User: The target is a bacterial Knr4/Smi1-like domain-containing protein: MQSIEIIAKLLNGIWVSPIFEKIIFMKIDVNEYPELKSKIPDNMILIQEIFPKDELEHIFSNFKPYLEGRNICPFLGTLGEAVICIGFDQKNKGKIFYFDLDFGCFQLGNDNLTEFLSKLIE

The starting minibinder, 64 residues long, is: QEFYRNPSPEDQRRRRLYDELEEKKREILDVLRDEFGVPPEELARIRRALKQEIIEIVEEIMRQ

Predicted structure:
Amino acid sequence: MQSIEIIAKLLNGIWVSPIFEKIIFMKIDVNEYPELKSKIPDNMILIQEIFPKDELEHIFSNFKPYLEGRNICPFLGTLGEAVICIGFDQKNKGKIFYFDLDFGCFQLGNDNLTEFLSKLIE
Amino acid sequence: QEFYRNPSPEDQRRRRLYDELEEKKREILDVLRDEFGVPPEELARIRRALKQEIIEIVEEIMRQ
């Protein structure tokens, strides 16, 4: 398996859609996610990079030691060292997560990819 | 093939501003650590605060 295949299917729209260039330099408003707000000092998280599809396997492998047991894969890079991830396991499939070496890993509400993208601000 | 696009002049300017300010942030943090002995947990707080300031500064510049 096939985790890479599941992840690629979940993320297909972001890599091939014209919408995808629009999200670089958009921001996550931490106030939209009360659980995250209570855990990190940031109020804004800047999206700086969409990880390319052909680098997905490499990126997943690099992050695996920090994400083992969580069944999430990074797909967005942010200003700083945090990444945004998507769940690919039965229980968290399509859910969006914030991961930060300093502060840990937090689910972004109950958002799927579409909902997460709709809450980004310019 | 699908990964690359010609970025707008506005996006190019944003990327350059962020890159430059991130470099200056790194320099500030190095001085705080090396010359002033600021401990790691305080450096982490300062790093996060500087990140938020960089976002505010760049977006204010881009609104002009």

Where does it sit on the target?

Expert: Two binder helices cover a nonpolar patch and its acidic neighbor. The first lies over the target's F25, L46 and L79, with binder Y18 touching all three. The second puts I55 on that patch and points positive side chains toward the target's loop residues D42, D100 and D102. All structures and outcomes here are computed predictions, with no experimental test behind them.

User: Call the best design so far the reference. What does the binder substitution I54T do?

Expert: I54T is predicted to be harmful. Binder I54, in the second helix, only grazes target L79, yet the threonine variant has no reliable pose. So marginal a contact hardly explains this. Threonine is smaller and more polar, and may support the binder's own fold less well. The start remains the reference.

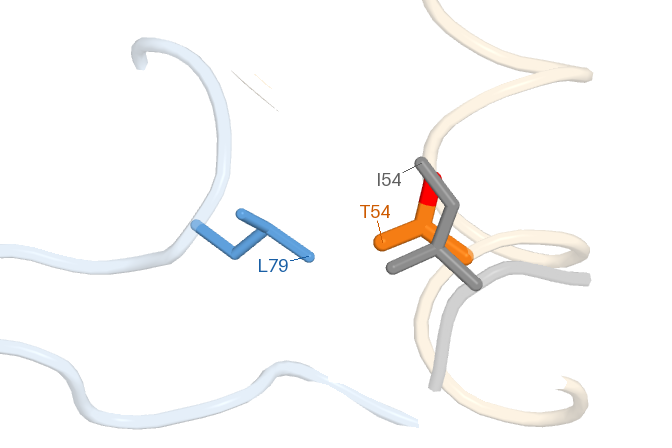
I54T beside target L79, with the old side chain in gray, the new one in orange and the target in blue. Throughout, dashed lines are the polar contacts of just the one model drawn; the text goes by what most predictions agree on, which may be fewer bonds.

User: What about R14E+K51D?

Expert: The calculation is about indifferent to this pair, so it is not kept. In the first helix, E14 rests on target F25 as the arginine does. In the second, D51 still touches target L79 but lacks the lysine's salt bridge to D42. Elsewhere, binder A44 meets target D102, while binder R48 loses its bridge to that residue and binder D11 leaves F25. Preserved packing may be why the two charge reversals are tolerated together.

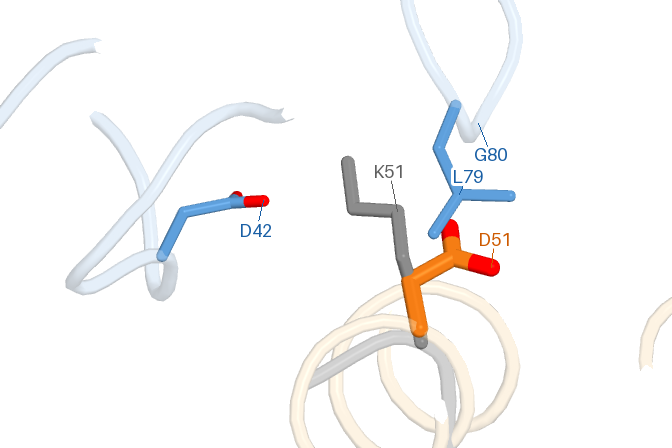
K51D with target D42, L79 and G80.

User: How does D11A+E22S+R47K+E59A fare?

Expert: It is a poorer predicted binder and is set aside. In the reference's first helix, D11 and E22 lie against target F25 and L79 respectively. In its second, R47 pairs with target D102 and E59 brushes K27. The variant cannot be placed with confidence. Three side chains shrink and lysine offers fewer hydrogen bonds than arginine, but no single substitution can be blamed.

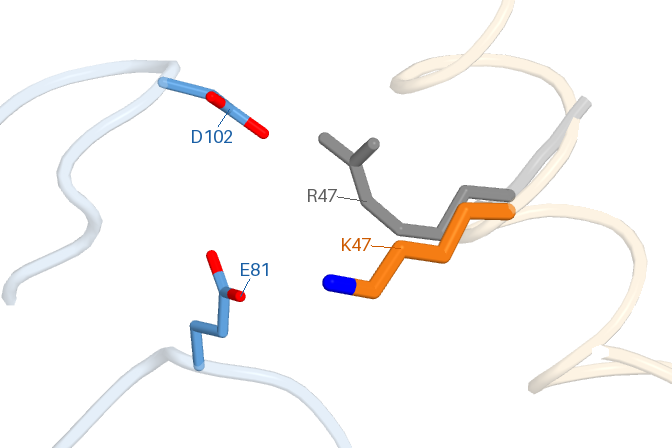
R47K, overlaid on the reference pose, with target E81 and D102.

User: And R47A+R48L, in the second helix?

Expert: The predicted effect is negative, so both arginines stay. Binder R47 forms a salt bridge with target D102. Binder R48 bridges to D42, D100 and D102, hydrogen-bonds to Y98 and lies against P41 and F103. Alanine and leucine side chains offer neither charge nor hydrogen bonds to this acidic area, which plausibly explains why no dependable pose emerges.

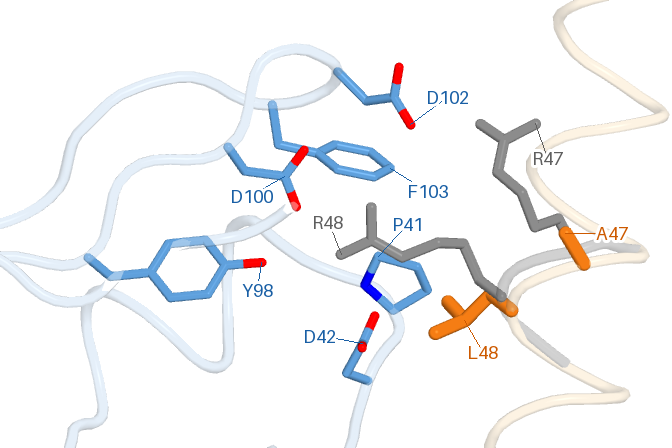
R47A+R48L on the reference pose, with target P41, D42, Y98, D100, D102 and F103.

User: What happens with R5E+K51D?

Expert: This pair is predicted to bind better and becomes the reference. Binder position 5, in a loop, has no stable target contact before or after. D51 again gives up the bridge to target D42 and keeps L79. The pose shifts: binder E22 gains a hydrogen bond to target Q48, while binder D11 leaves F25, Y18 leaves L79 and R48 loses its bridge to D102. These contacts do not clearly account for the gain.

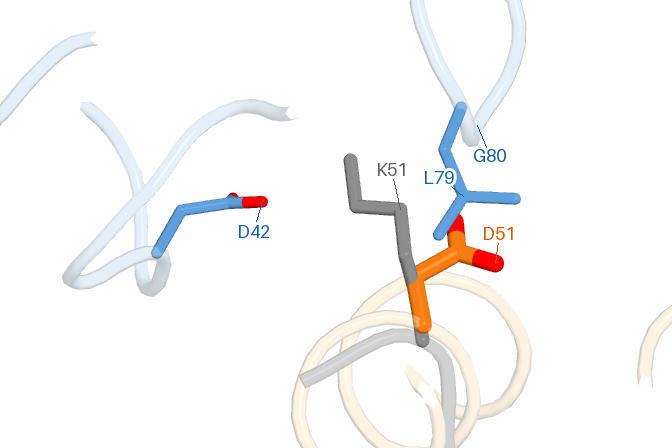
K51D shown against target D42, L79 and G80.

User: What does R48H do on that background?

Expert: R48H is strongly favored by the calculation and is carried forward. Histidine gives up the salt bridges to target D42 and D100 and the hydrogen bond to Y98. It keeps P41 and F103, and both touches and hydrogen-bonds to D42. In the binder's first helix, D11 returns to target F25 and Y18 to L79. A compact, polar ring may fit here better than a long arginine, letting both helices settle.

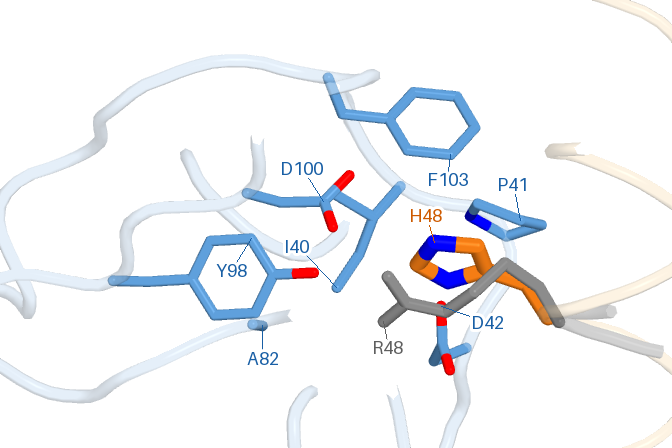
R48H among target P41, D42, Y98, D100 and F103.

User: What if the loop gets its arginine back, with E5R?

Expert: The predicted effect is roughly neutral, and the reference keeps E5. Where the glutamate has no lasting partner, R5 reaches target E21, and binder R15 gains a hydrogen bond to the backbone of target Q48. Arginine seems suited to an acidic neighbor, but the added contacts bring no clear advantage.

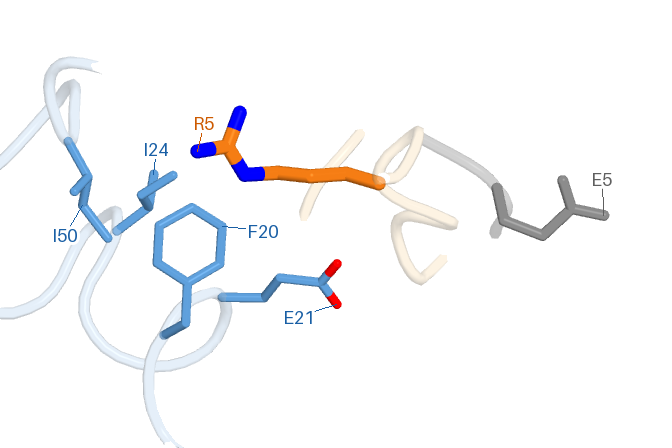
E5R, with the earlier binder overlaid on the new pose, near target F20, E21, I24 and I50.

User: How about R15Q?

Expert: R15Q is predicted to bind far worse and is dropped. Binder R15, in the first helix, lies against target F25, and with glutamine there is no trustworthy pose. Arginine's long chain and flat, charged tip suit an aromatic ring, so the shorter, neutral glutamine may lose an important anchor.

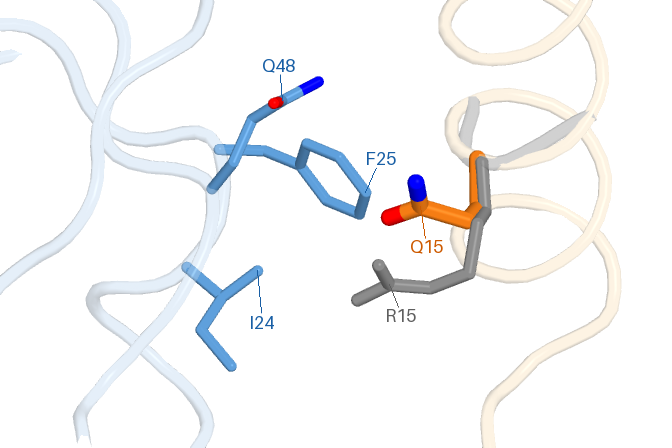
R15Q on the reference pose, with target I24, F25 and Q48.

User: And E2R, near the binder's N-terminus?

Expert: It is predicted to be harmless but no real help, so the reference stands. Binder E2 makes no consistent contact, whereas R2 lies against target F20 and P52. Contacts from a presumably mobile chain end may be worth little.

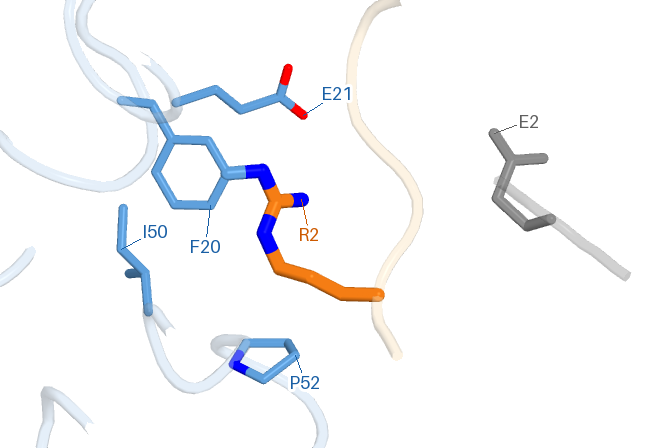
E2R, with the earlier binder placed on the new pose, beside target F20, E21, I50 and P52.

User: What comes of A44Y+H48Y?

Expert: The predicted effect is strongly negative, and neither is kept. In the second helix, the small A44 sits against target D102, while H48 fits among P41, D42 and F103. With two tyrosines, the binder finds no convincing placement. Crowding is a reasonable guess, as is loss of the histidine's hydrogen bond, but this step does not separate the two positions.

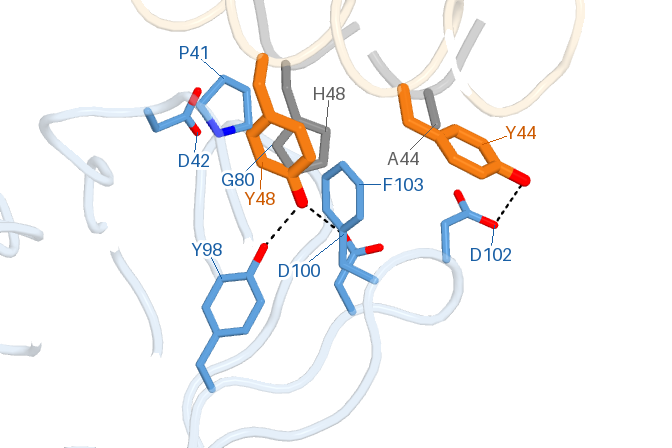
A44Y+H48Y with target P41, D42, Y98, D100, D102 and F103.

User: What about R45L+Q52I, in the same helix?

Expert: The calculation disfavors it, leaving the reference unchanged. Binder L45 keeps the arginine's contact with target F103. Binder I52 still touches D42, but loses the glutamine's hydrogen bonds to D42 and the backbone of N43 and M44. Isoleucine's side chain cannot make such bonds, so it is the likelier cause, though it is not tested alone.

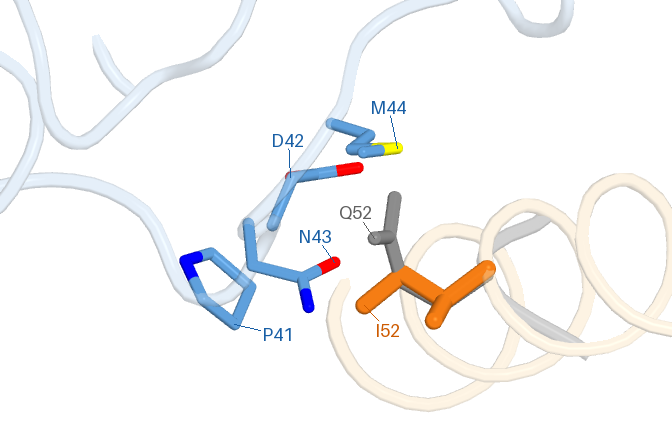
Q52I beside target P41, D42, N43 and M44.

User: How does K25Q compare?

Expert: Predicted binding is about the same, and K25 stays. This first-helix lysine only skims target L79 and G80, and glutamine makes no persistent contact, so there seems little to lose. In this variant, binder D51 also lies close to the like-charged target D42.

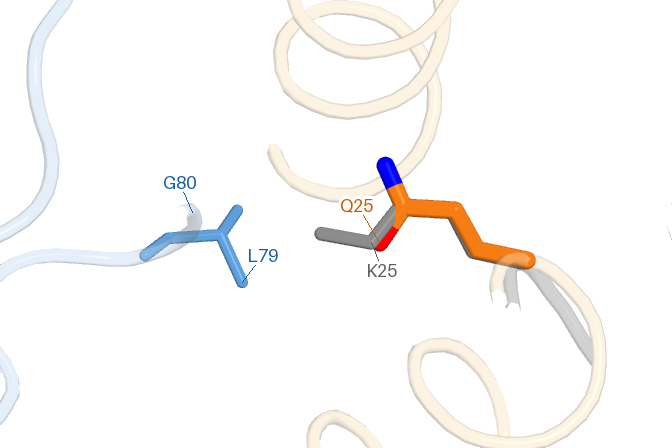
K25Q near target L79 and G80.

User: What does E2R+E5R+R45Y+D51K give?

Expert: It gives a better predicted binder, and all four substitutions enter the reference. K51 restores the salt bridge to target D42 while keeping L79. Y45 covers P41 as well as F103, as suits a broad aromatic ring. R5 makes a backbone hydrogen bond with target E21, and R2 has no stable partner.

Binder H48 also gains packing and a hydrogen bond with target D102, and binder R15 bonds to the backbone of Q48. Binder E22 loses its bond to Q48, and I54 eases away from L79. Y45 and K51 are plausible contributors, but the credit belongs to the set.

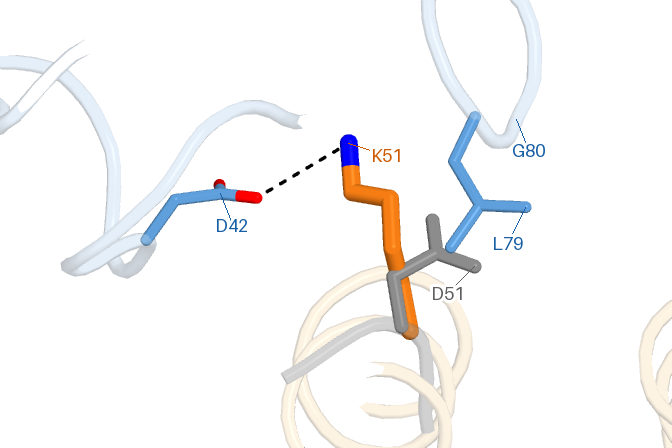
D51K with target D42, L79 and G80.

User: And Y4F+D11P+I54L+E59W?

Expert: This set is predicted to be very harmful and is discarded. In the reference, the binder's loop residue Y4 touches target I50 and hydrogen-bonds to its backbone. Binder D11 rests on F25, I54 grazes L79 and E59 lies against K27. The variant has no reliable pose. Phenylalanine lacks tyrosine's hydroxyl, proline can disturb a helix, and tryptophan replaces an acid beside a lysine with bulk. Any of these could contribute.

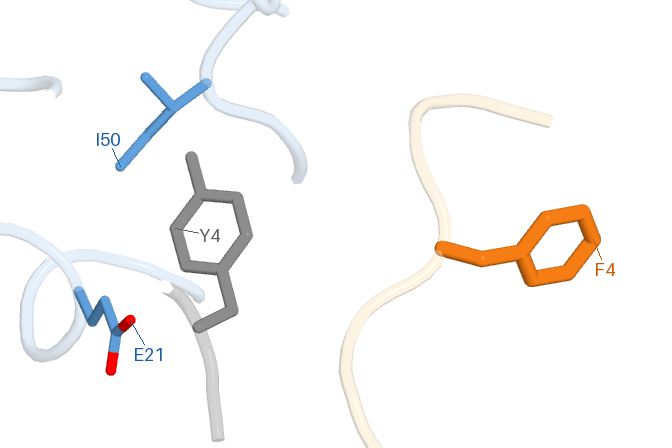
Y4F on the reference pose, with target E21 and I50.

User: What is the result of Y45V+R47K+Q52L+I54M?

Expert: It is a much poorer predicted binder, so the reference holds. These second-helix substitutions remove the ring lying on target P41 and F103, alter the salt-bridge partner of D102, and take away the amide that bonds to D42, N43 and M44. Binder I54 has little contact to lose. The variant's placement is uncertain and the cause is not isolated, though a nonpolar residue at 52 again accompanies a decline.

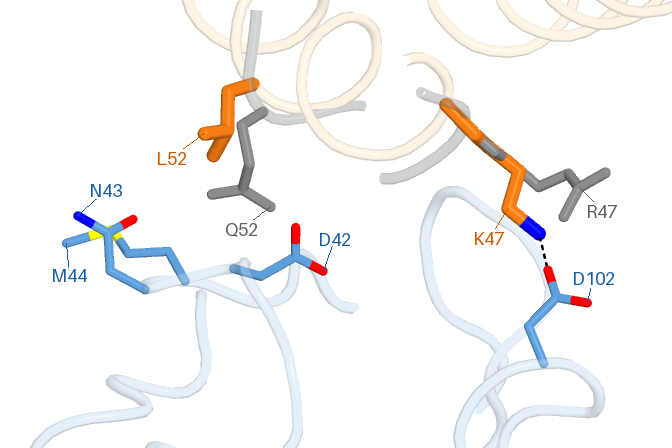
R47K+Q52L with target D42, N43, M44 and D102.

User: How does F3K+R14V do?

Expert: It is predicted to bind worse and is not adopted. The binder's loop position 3 has no regular target contact with either residue, and V14 still touches target F25. Binder I54 gains contact with L79, but D11 leaves F25 and I55 leaves K27. Valine is less suited to a helix than arginine, and F3 might support the binder's own structure, but neither explanation is established.

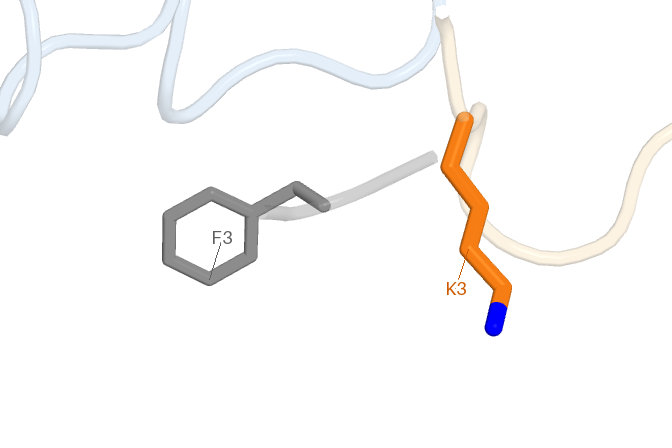
F3K, with the earlier binder overlaid on the new pose and no target residue near enough to draw.

User: What about I54M alone?

Expert: I54M leaves the prediction essentially unchanged, and the reference keeps isoleucine. Methionine rests against target L79, which isoleucine only just reaches. Taken with I54T, this suggests that the position needs a sizeable nonpolar side chain more than extra target contact. It also suggests that I54M is not the main problem in Y45V+R47K+Q52L+I54M.

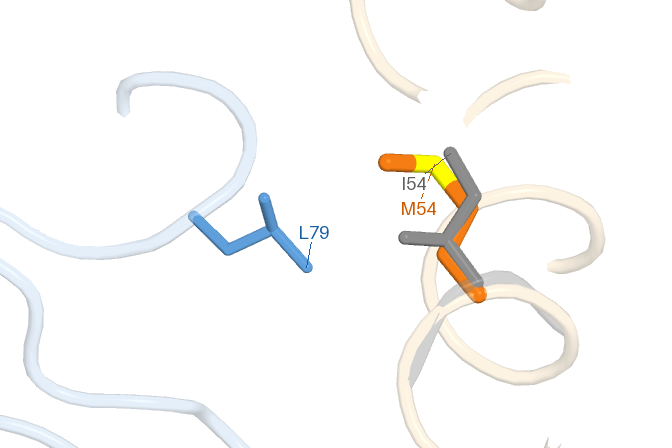
I54M next to target L79.

User: And F3N+R14W?

Expert: The pair is disfavored by the calculation and is not retained. Binder N3, like F3, has no settled target contact. W14 stays on target F25, while binder I55 loses K27. Arginine, glutamate, valine and tryptophan at 14 all touch F25, so that contact alone does not explain the outcomes. Both poorer variants remove F3 and put an uncharged residue at 14, and either could matter.

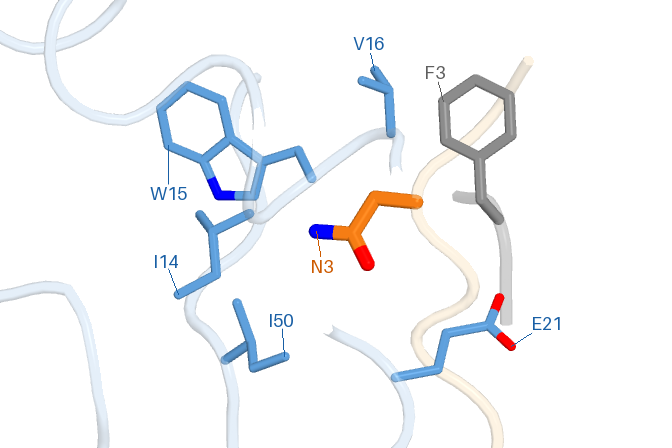
F3N with target I14, W15, V16, E21 and I50.

User: Which design is best overall?

Expert: The reference formed by the E2R+E5R+R45Y+D51K step is predicted to bind far better than the start, with a confidently modelled interface. Positions 5 and 51 are back to their starting residues, so the net change is E2R+R45Y+R48H.

Its sequence is: QRFYRNPSPEDQRRRRLYDELEEKKREILDVLRDEFGVPPEELAYIRHALKQEIIEIVEEIMRQ

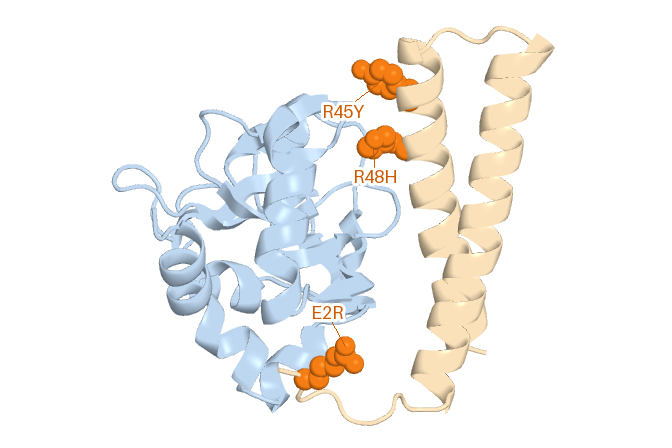
The whole final complex, with the target in pale blue, the binder in pale orange and side chains that differ from the start as orange spheres.

User: What does this target want from a binder?

Expert: The predictions favor covering target F25, L46 and L79 with a long arginine at binder position 15, an aromatic Y18 and a nonpolar I55. Between target P41, D42 and F103, they favor a compact, hydrogen-bonding histidine at 48, the clearest gain from a single substitution. Around it, the best design has an aromatic Y45, a positive R47 facing D102, and the amide of Q52 bonding to the target backbone, although the evidence for these comes from combined substitutions. Binder K51 pairs with D42, but aspartate is tolerated there too, and position 54 accepts isoleucine or methionine.

The predictions argue against glutamine at 15, threonine at 54, and making 47 and 48 both nonpolar. They also disfavor the combinations that put tyrosines at 44 and 48, make 52 nonpolar, place proline at 11, or replace F3 and R14 together. Extra contacts from binder positions 2 or 5 alone bring no clear predicted benefit.